Side-chain swaps in a nanobody against the thioesterase PaaI

The target is the acyl-coenzyme A thioesterase PaaI from Bacteroidota: MIVENHIQKDEFAKLIGIEILEAYNGYAKMRMPITKNHLNGLGSVQGGALFTLADYTMGAASNSMGGECVTLNAQIDYFRGKSEGVLISIAKPVKQGKTIILYDVEVRMEDTDQLIAVFRGTAFRKR

The starting nanobody, numbered sequentially along its chain, is: DVQLQASGGGSVQAGGSLRLSCVASQNIYDDDVMGWYRQVPGSQRERVALIFLDKTRYAGSVEGRFTISRDNAKNSIYLQMNNLKPEDSAVYYCRADIGRAYWGQGTQVTVSS

Every structure here is modelled, and every verdict on binding is a prediction drawn from those models, not a measurement.

Where does the D97N variant stand against the starting design, our first incumbent? Behind it in predicted binding. The nanobody's D97, in CDR3, lies against target L115 and hydrogen-bonds to its backbone. Asparagine keeps the size but drops the charge, which may matter here, though the variant yields no reliable pose to confirm it.

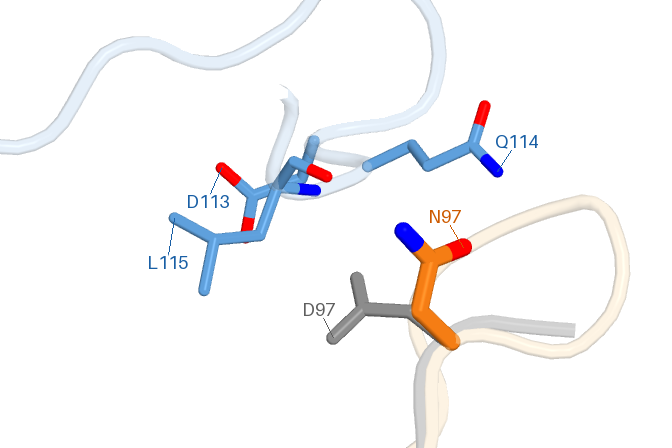
D97N overlaid on the earlier pose near D113, Q114 and L115, with the old side chain gray, the new one orange and target residues blue. Only one of the repeated predictions is pictured each time, with dashes for its possible hydrogen bonds; the text goes by what most predictions agree on, which may be fewer bonds.

Could V33I+K55D give the nanobody a tighter hold? No, a looser hold is predicted, with no dependable pose. V33 in CDR1 rests on target F79, and K55 in CDR2 forms a salt bridge with target D77. An aspartate facing D77 would plausibly be repelled, but the larger isoleucine may share the blame.

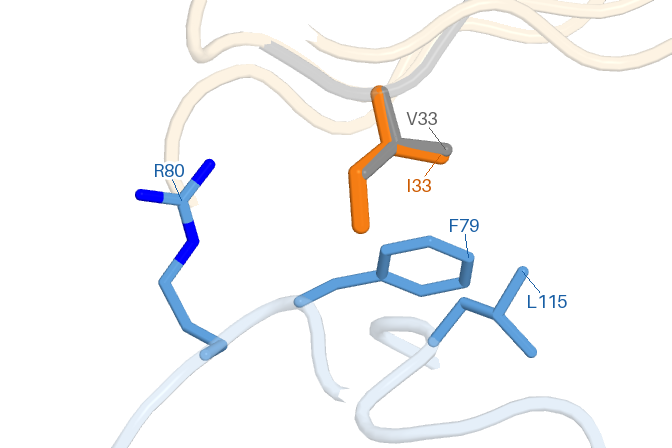
V33I overlaid on the earlier pose beside target F79, R80 and L115.

Is D31E+V33W likely to hurt the interaction? Yes, it likely does. D31 in CDR1 binds target R80 through a backbone hydrogen bond, which glutamate could in principle keep. Tryptophan may be too bulky for valine's place against F79, but the pose is uncertain and neither swap is tested alone.

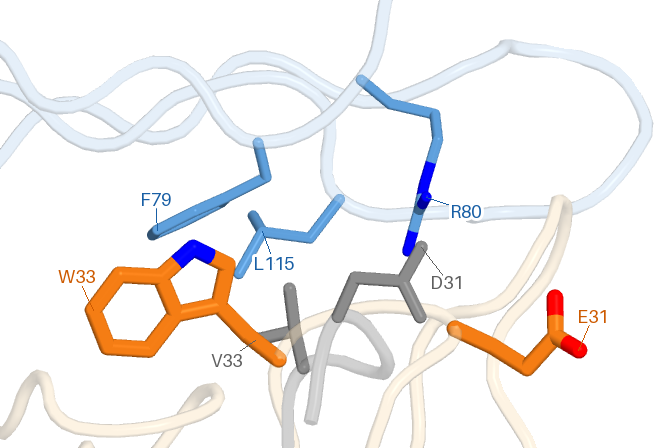
D31E+V33W overlaid on the earlier pose near target F79, R80 and L115.

Does D32Y+D97M weaken or strengthen the association? It is predicted to weaken it, and no trustworthy pose emerges. D32 in CDR1 only grazes target R80, while D97 bonds to the L115 backbone. Methionine cannot supply a comparable polar group, and the pair removes negative charge near R80, so either swap could be costly.

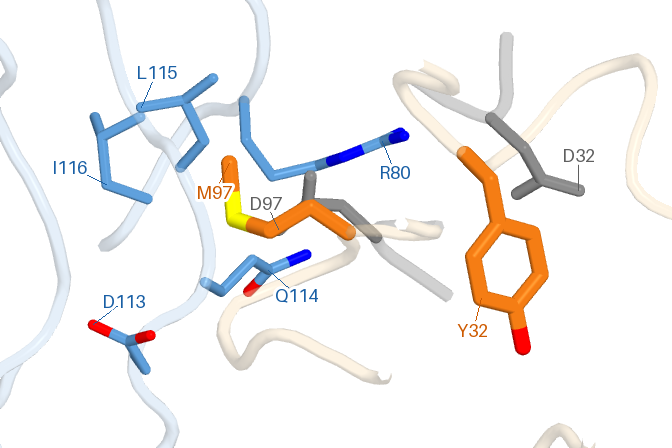
D32Y+D97M overlaid on the earlier pose near target R80, Q114 and L115.

How does D97S change affinity? It probably lowers it, again without a settled pose. Serine can hydrogen-bond, but it is short and neutral. Together with the asparagine and methionine results, this suggests that the site beside target L115 prefers aspartate's charge and reach.

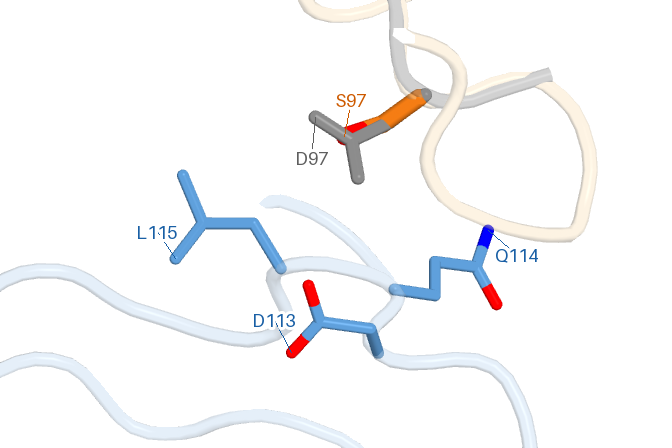
D97S overlaid on the earlier pose beside target D113, Q114 and L115.

Does L50K bring about stronger binding than the incumbent's? No, predicted binding weakens. L50 in CDR2 nestles against target F79 and V118. The variant cannot be placed reliably, but burying a charge in this hydrophobic patch is a likely cost.

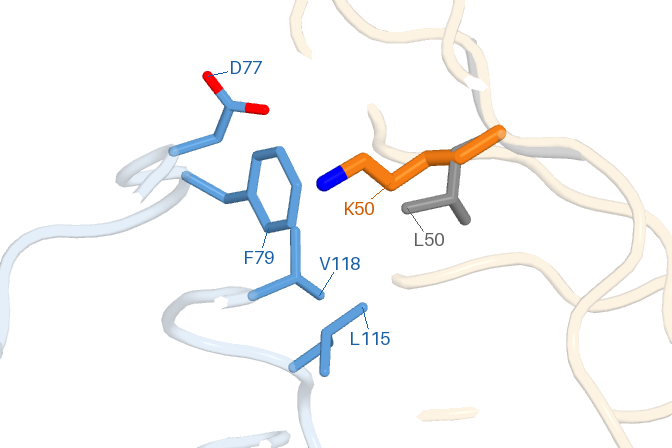
L50K overlaid on the earlier pose among target D77, F79, L115 and V118.

Where does R95H+I98L stand against the incumbent? Ahead in predicted binding, so it becomes the new incumbent. R95 in CDR3 forms a salt bridge and a hydrogen bond with target D113, but sits near the positive R108. Histidine gives up D113 and hydrogen-bonds to R108 instead. Nanobody D97 also trades its L115 contacts for a salt bridge with R80 and a hydrogen bond to Q114. Relief of charge repulsion may help, but I98L cannot be ruled out, even though neither residue at 98 touches the target steadily.

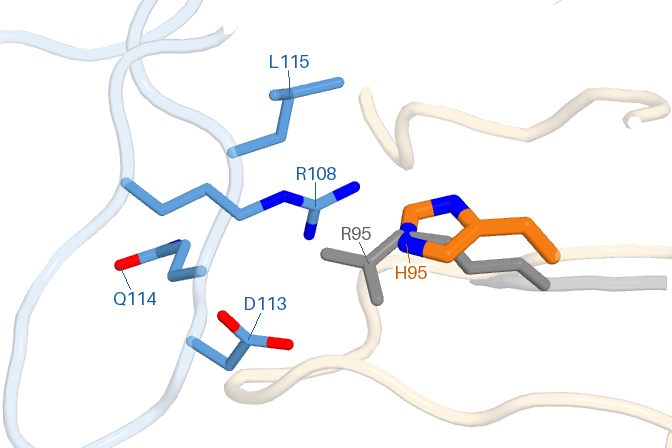
R95H beside target R108, D113, Q114 and L115.

Could V33Y+R57N tighten the hold? No, the predicted hold is far looser, and the pose is unresolved. R57 in CDR2 lies against target D77 and forms a salt bridge with it. Asparagine offers neither that charge nor that reach, while tyrosine may crowd F79. Their separate effects are unknown.

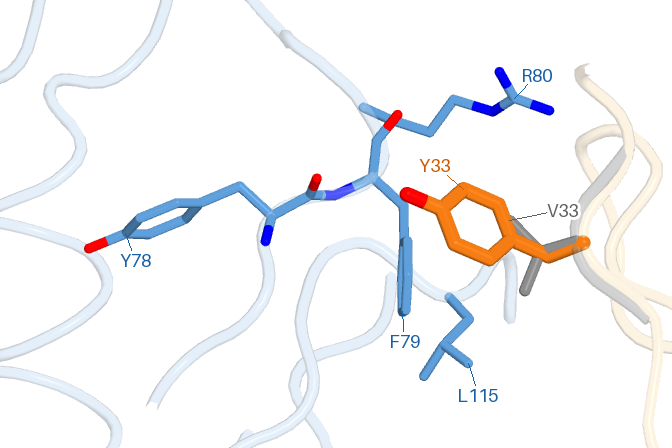
V33Y overlaid on the earlier pose near target Y78, F79 and R80.

Is Y29F+H95R likely to hurt the interaction? No, it probably stays about the same, and the incumbent remains. Position 29 in CDR1 has no lasting target contact either way. The restored arginine again sits near R108 and bonds to the D113 backbone. D97 leaves R80 and Q114 for the L115 backbone, and L50 gains contact with L115. These exchanges may balance, which cautions against crediting histidine alone for the earlier gain.

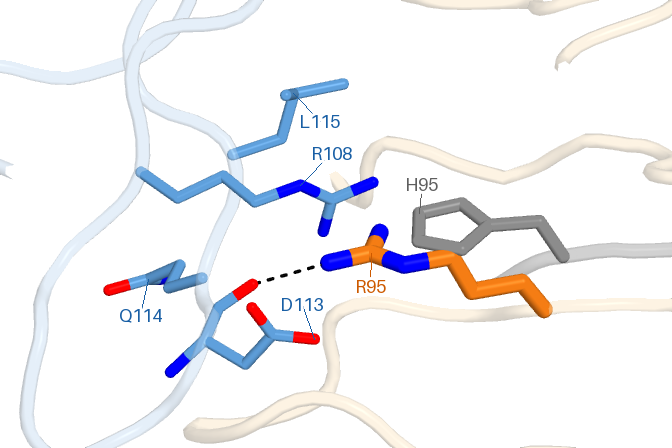
H95R beside target R108, D113, Q114 and L115.

Does F52L weaken or strengthen the association? It weakens it greatly in the prediction, leaving no convincing pose. F52 in CDR2 presses against target F79. Leucine is also hydrophobic, so the loss suggests that the broad, flat aromatic ring is what suits this spot.

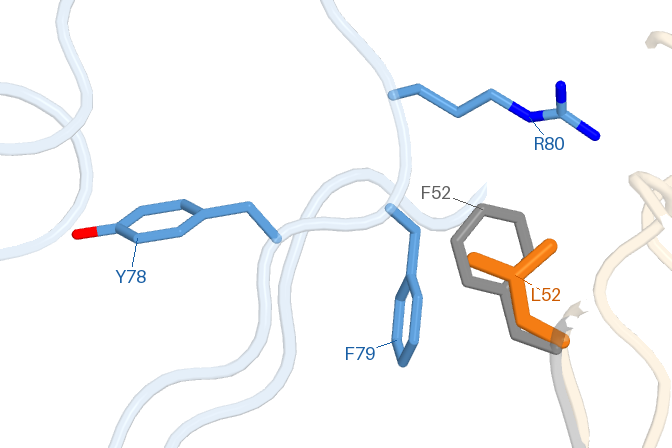
F52L beside target Y78, F79 and R80.

How does H95R+G99E change affinity? It probably lowers it. Arginine regains the D113 salt bridge, along with the unfavorable neighbor R108. G99 in CDR3 only brushes target T112 and Q114, and glutamate merely skims Q114. Despite some gains elsewhere, framework Y37 loses target E106 and framework Q44 loses K92. Since H95R is tolerated alongside Y29F, suspicion falls on G99E, without proof.

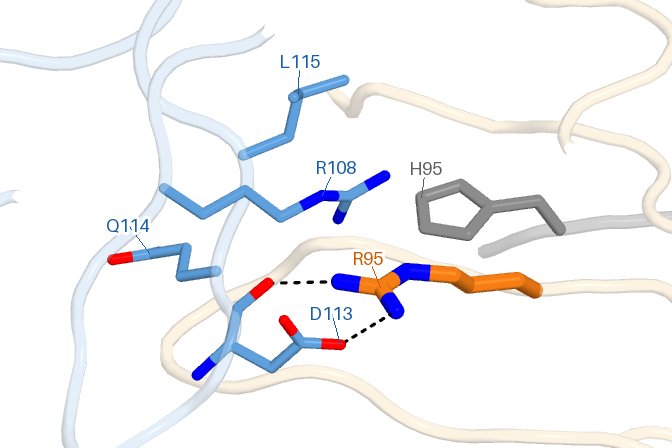
H95R near target R108, D113, Q114 and L115.

Does D31Q bring about stronger binding? Yes, stronger binding is predicted, and this variant takes over as incumbent. Neutral glutamine keeps the same backbone hydrogen bond to target R80, so the local contact does not explain the gain. A small shift in the fit might: nanobody Y37 now hydrogen-bonds to R108, L50 reaches L115, and Y58 makes a backbone hydrogen bond with R120.

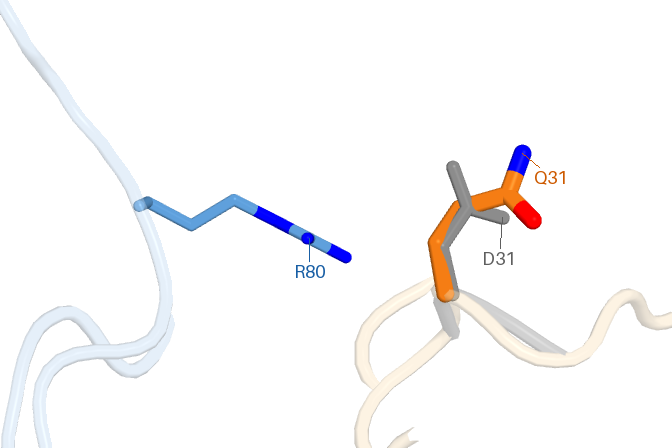
D31Q beside target R80.

Where does G99I stand against the incumbent? Far behind in predicted binding. Position 99 gains a backbone hydrogen bond with target Q114, and nanobody D97 and L98 add backbone bonds too. However, Q31 loses R80, L50 loses L115 and H95 loses R108. As with glutamate, replacing the small, flexible glycine may reshape CDR3 at the expense of contacts elsewhere.

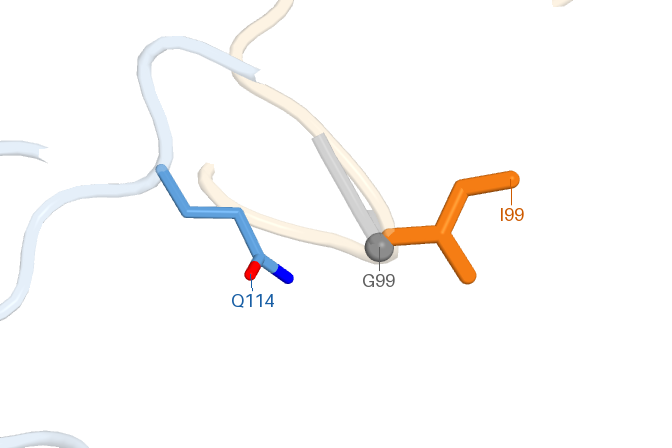
G99I beside target Q114.

Could R57I give a tighter hold? Yes, a tighter hold is predicted, making this the incumbent. The salt bridge with target D77 disappears, but isoleucine lies against D77, F79 and R120. Extending the hydrophobic cluster around F79, which polar asparagine would do poorly, may be worth more than the charge pair. The gain comes even though L50 loses L115, Y58 loses R120, and framework R47 now sits near the like-charged R120.

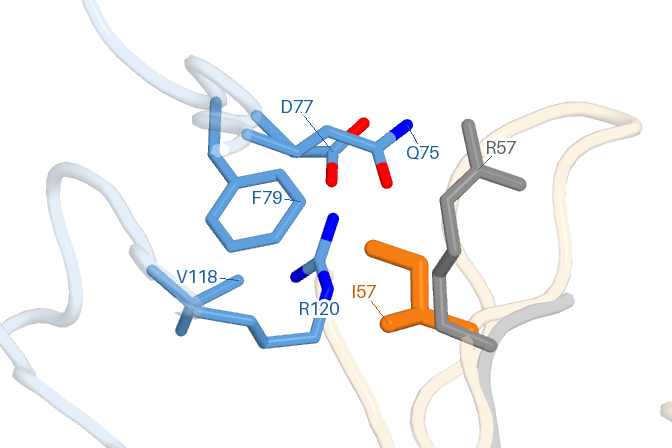
R57I among target Q75, D77, F79, V118 and R120.

Is H95Y likely to hurt the interaction? Yes, it likely hurts. Tyrosine leans on target L115 and gives up histidine's hydrogen bond to R108. D97 also loses the L115 backbone bond, which the incumbent has regained. Y58 recovers its bond with R120 and R47 no longer sits close to that residue, but this apparently does not offset the lost polar contacts.

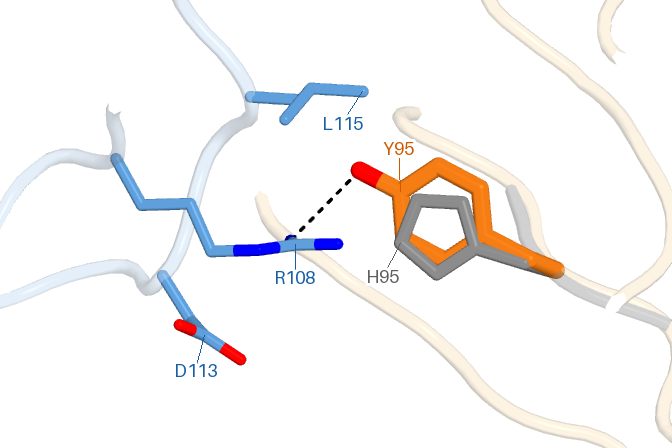
H95Y beside target R108, D113 and L115.

Does Y58V weaken or strengthen the association? It is predicted to do neither, so the incumbent stays. At this CDR2 position, neither tyrosine nor valine keeps a steady contact with the target, which plausibly explains the tolerance.

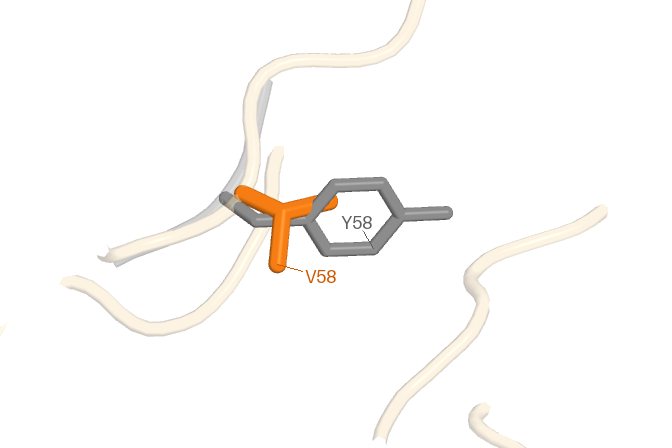
Y58V, with no target residue close enough to be drawn.

The best design overall carries D31Q+R57I+R95H+I98L. It is predicted to bind far better than the start, with moderate confidence in its modelled interface. Its sequence is: DVQLQASGGGSVQAGGSLRLSCVASQNIYDQDVMGWYRQVPGSQRERVALIFLDKTIYAGSVEGRFTISRDNAKNSIYLQMNNLKPEDSAVYYCHADLGRAYWGQGTQVTVSS

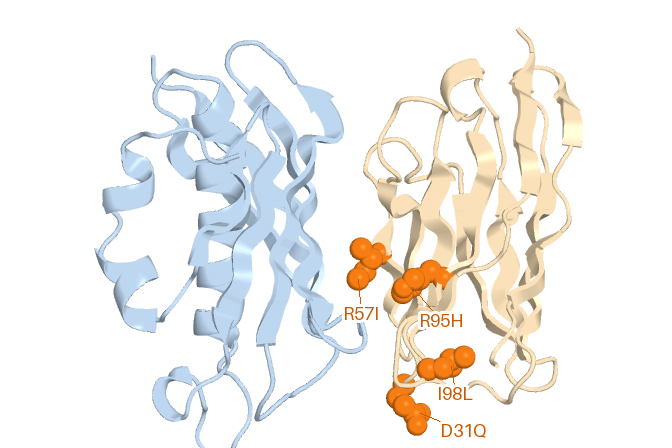
The final complex, with the target pale blue, the nanobody pale orange and side chains that differ from the start as orange spheres.

The predictions favor a hydrophobic cluster around target loop residue F79 and strand residue V118: an aromatic ring at nanobody position 52, leucine at 50 and isoleucine at 57. A small valine at 33 appears to suit it, although larger residues there are tried only in pairs.

Around this cluster, the favored design meets the target's acidic strand residues with positive side chains, K55 for D77 and R47 for D104 and E106. Nanobody Y37 hydrogen-bonds to E106 and R108, Q44 and R45 contact K92, and glutamine is preferred at 31, near R80. In CDR3, the predictions favor aspartate at 97 for Q114 and the L115 backbone, glycine at 99, and histidine over tyrosine at 95, facing R108. Nanobody R100 and A101 rest along target T112 and D113.

The models argue against a charge at 50, losing the ring at 52, a neutral residue at 97 or a large side chain at 99, and more tentatively against an acid at 55 or extra bulk at 33.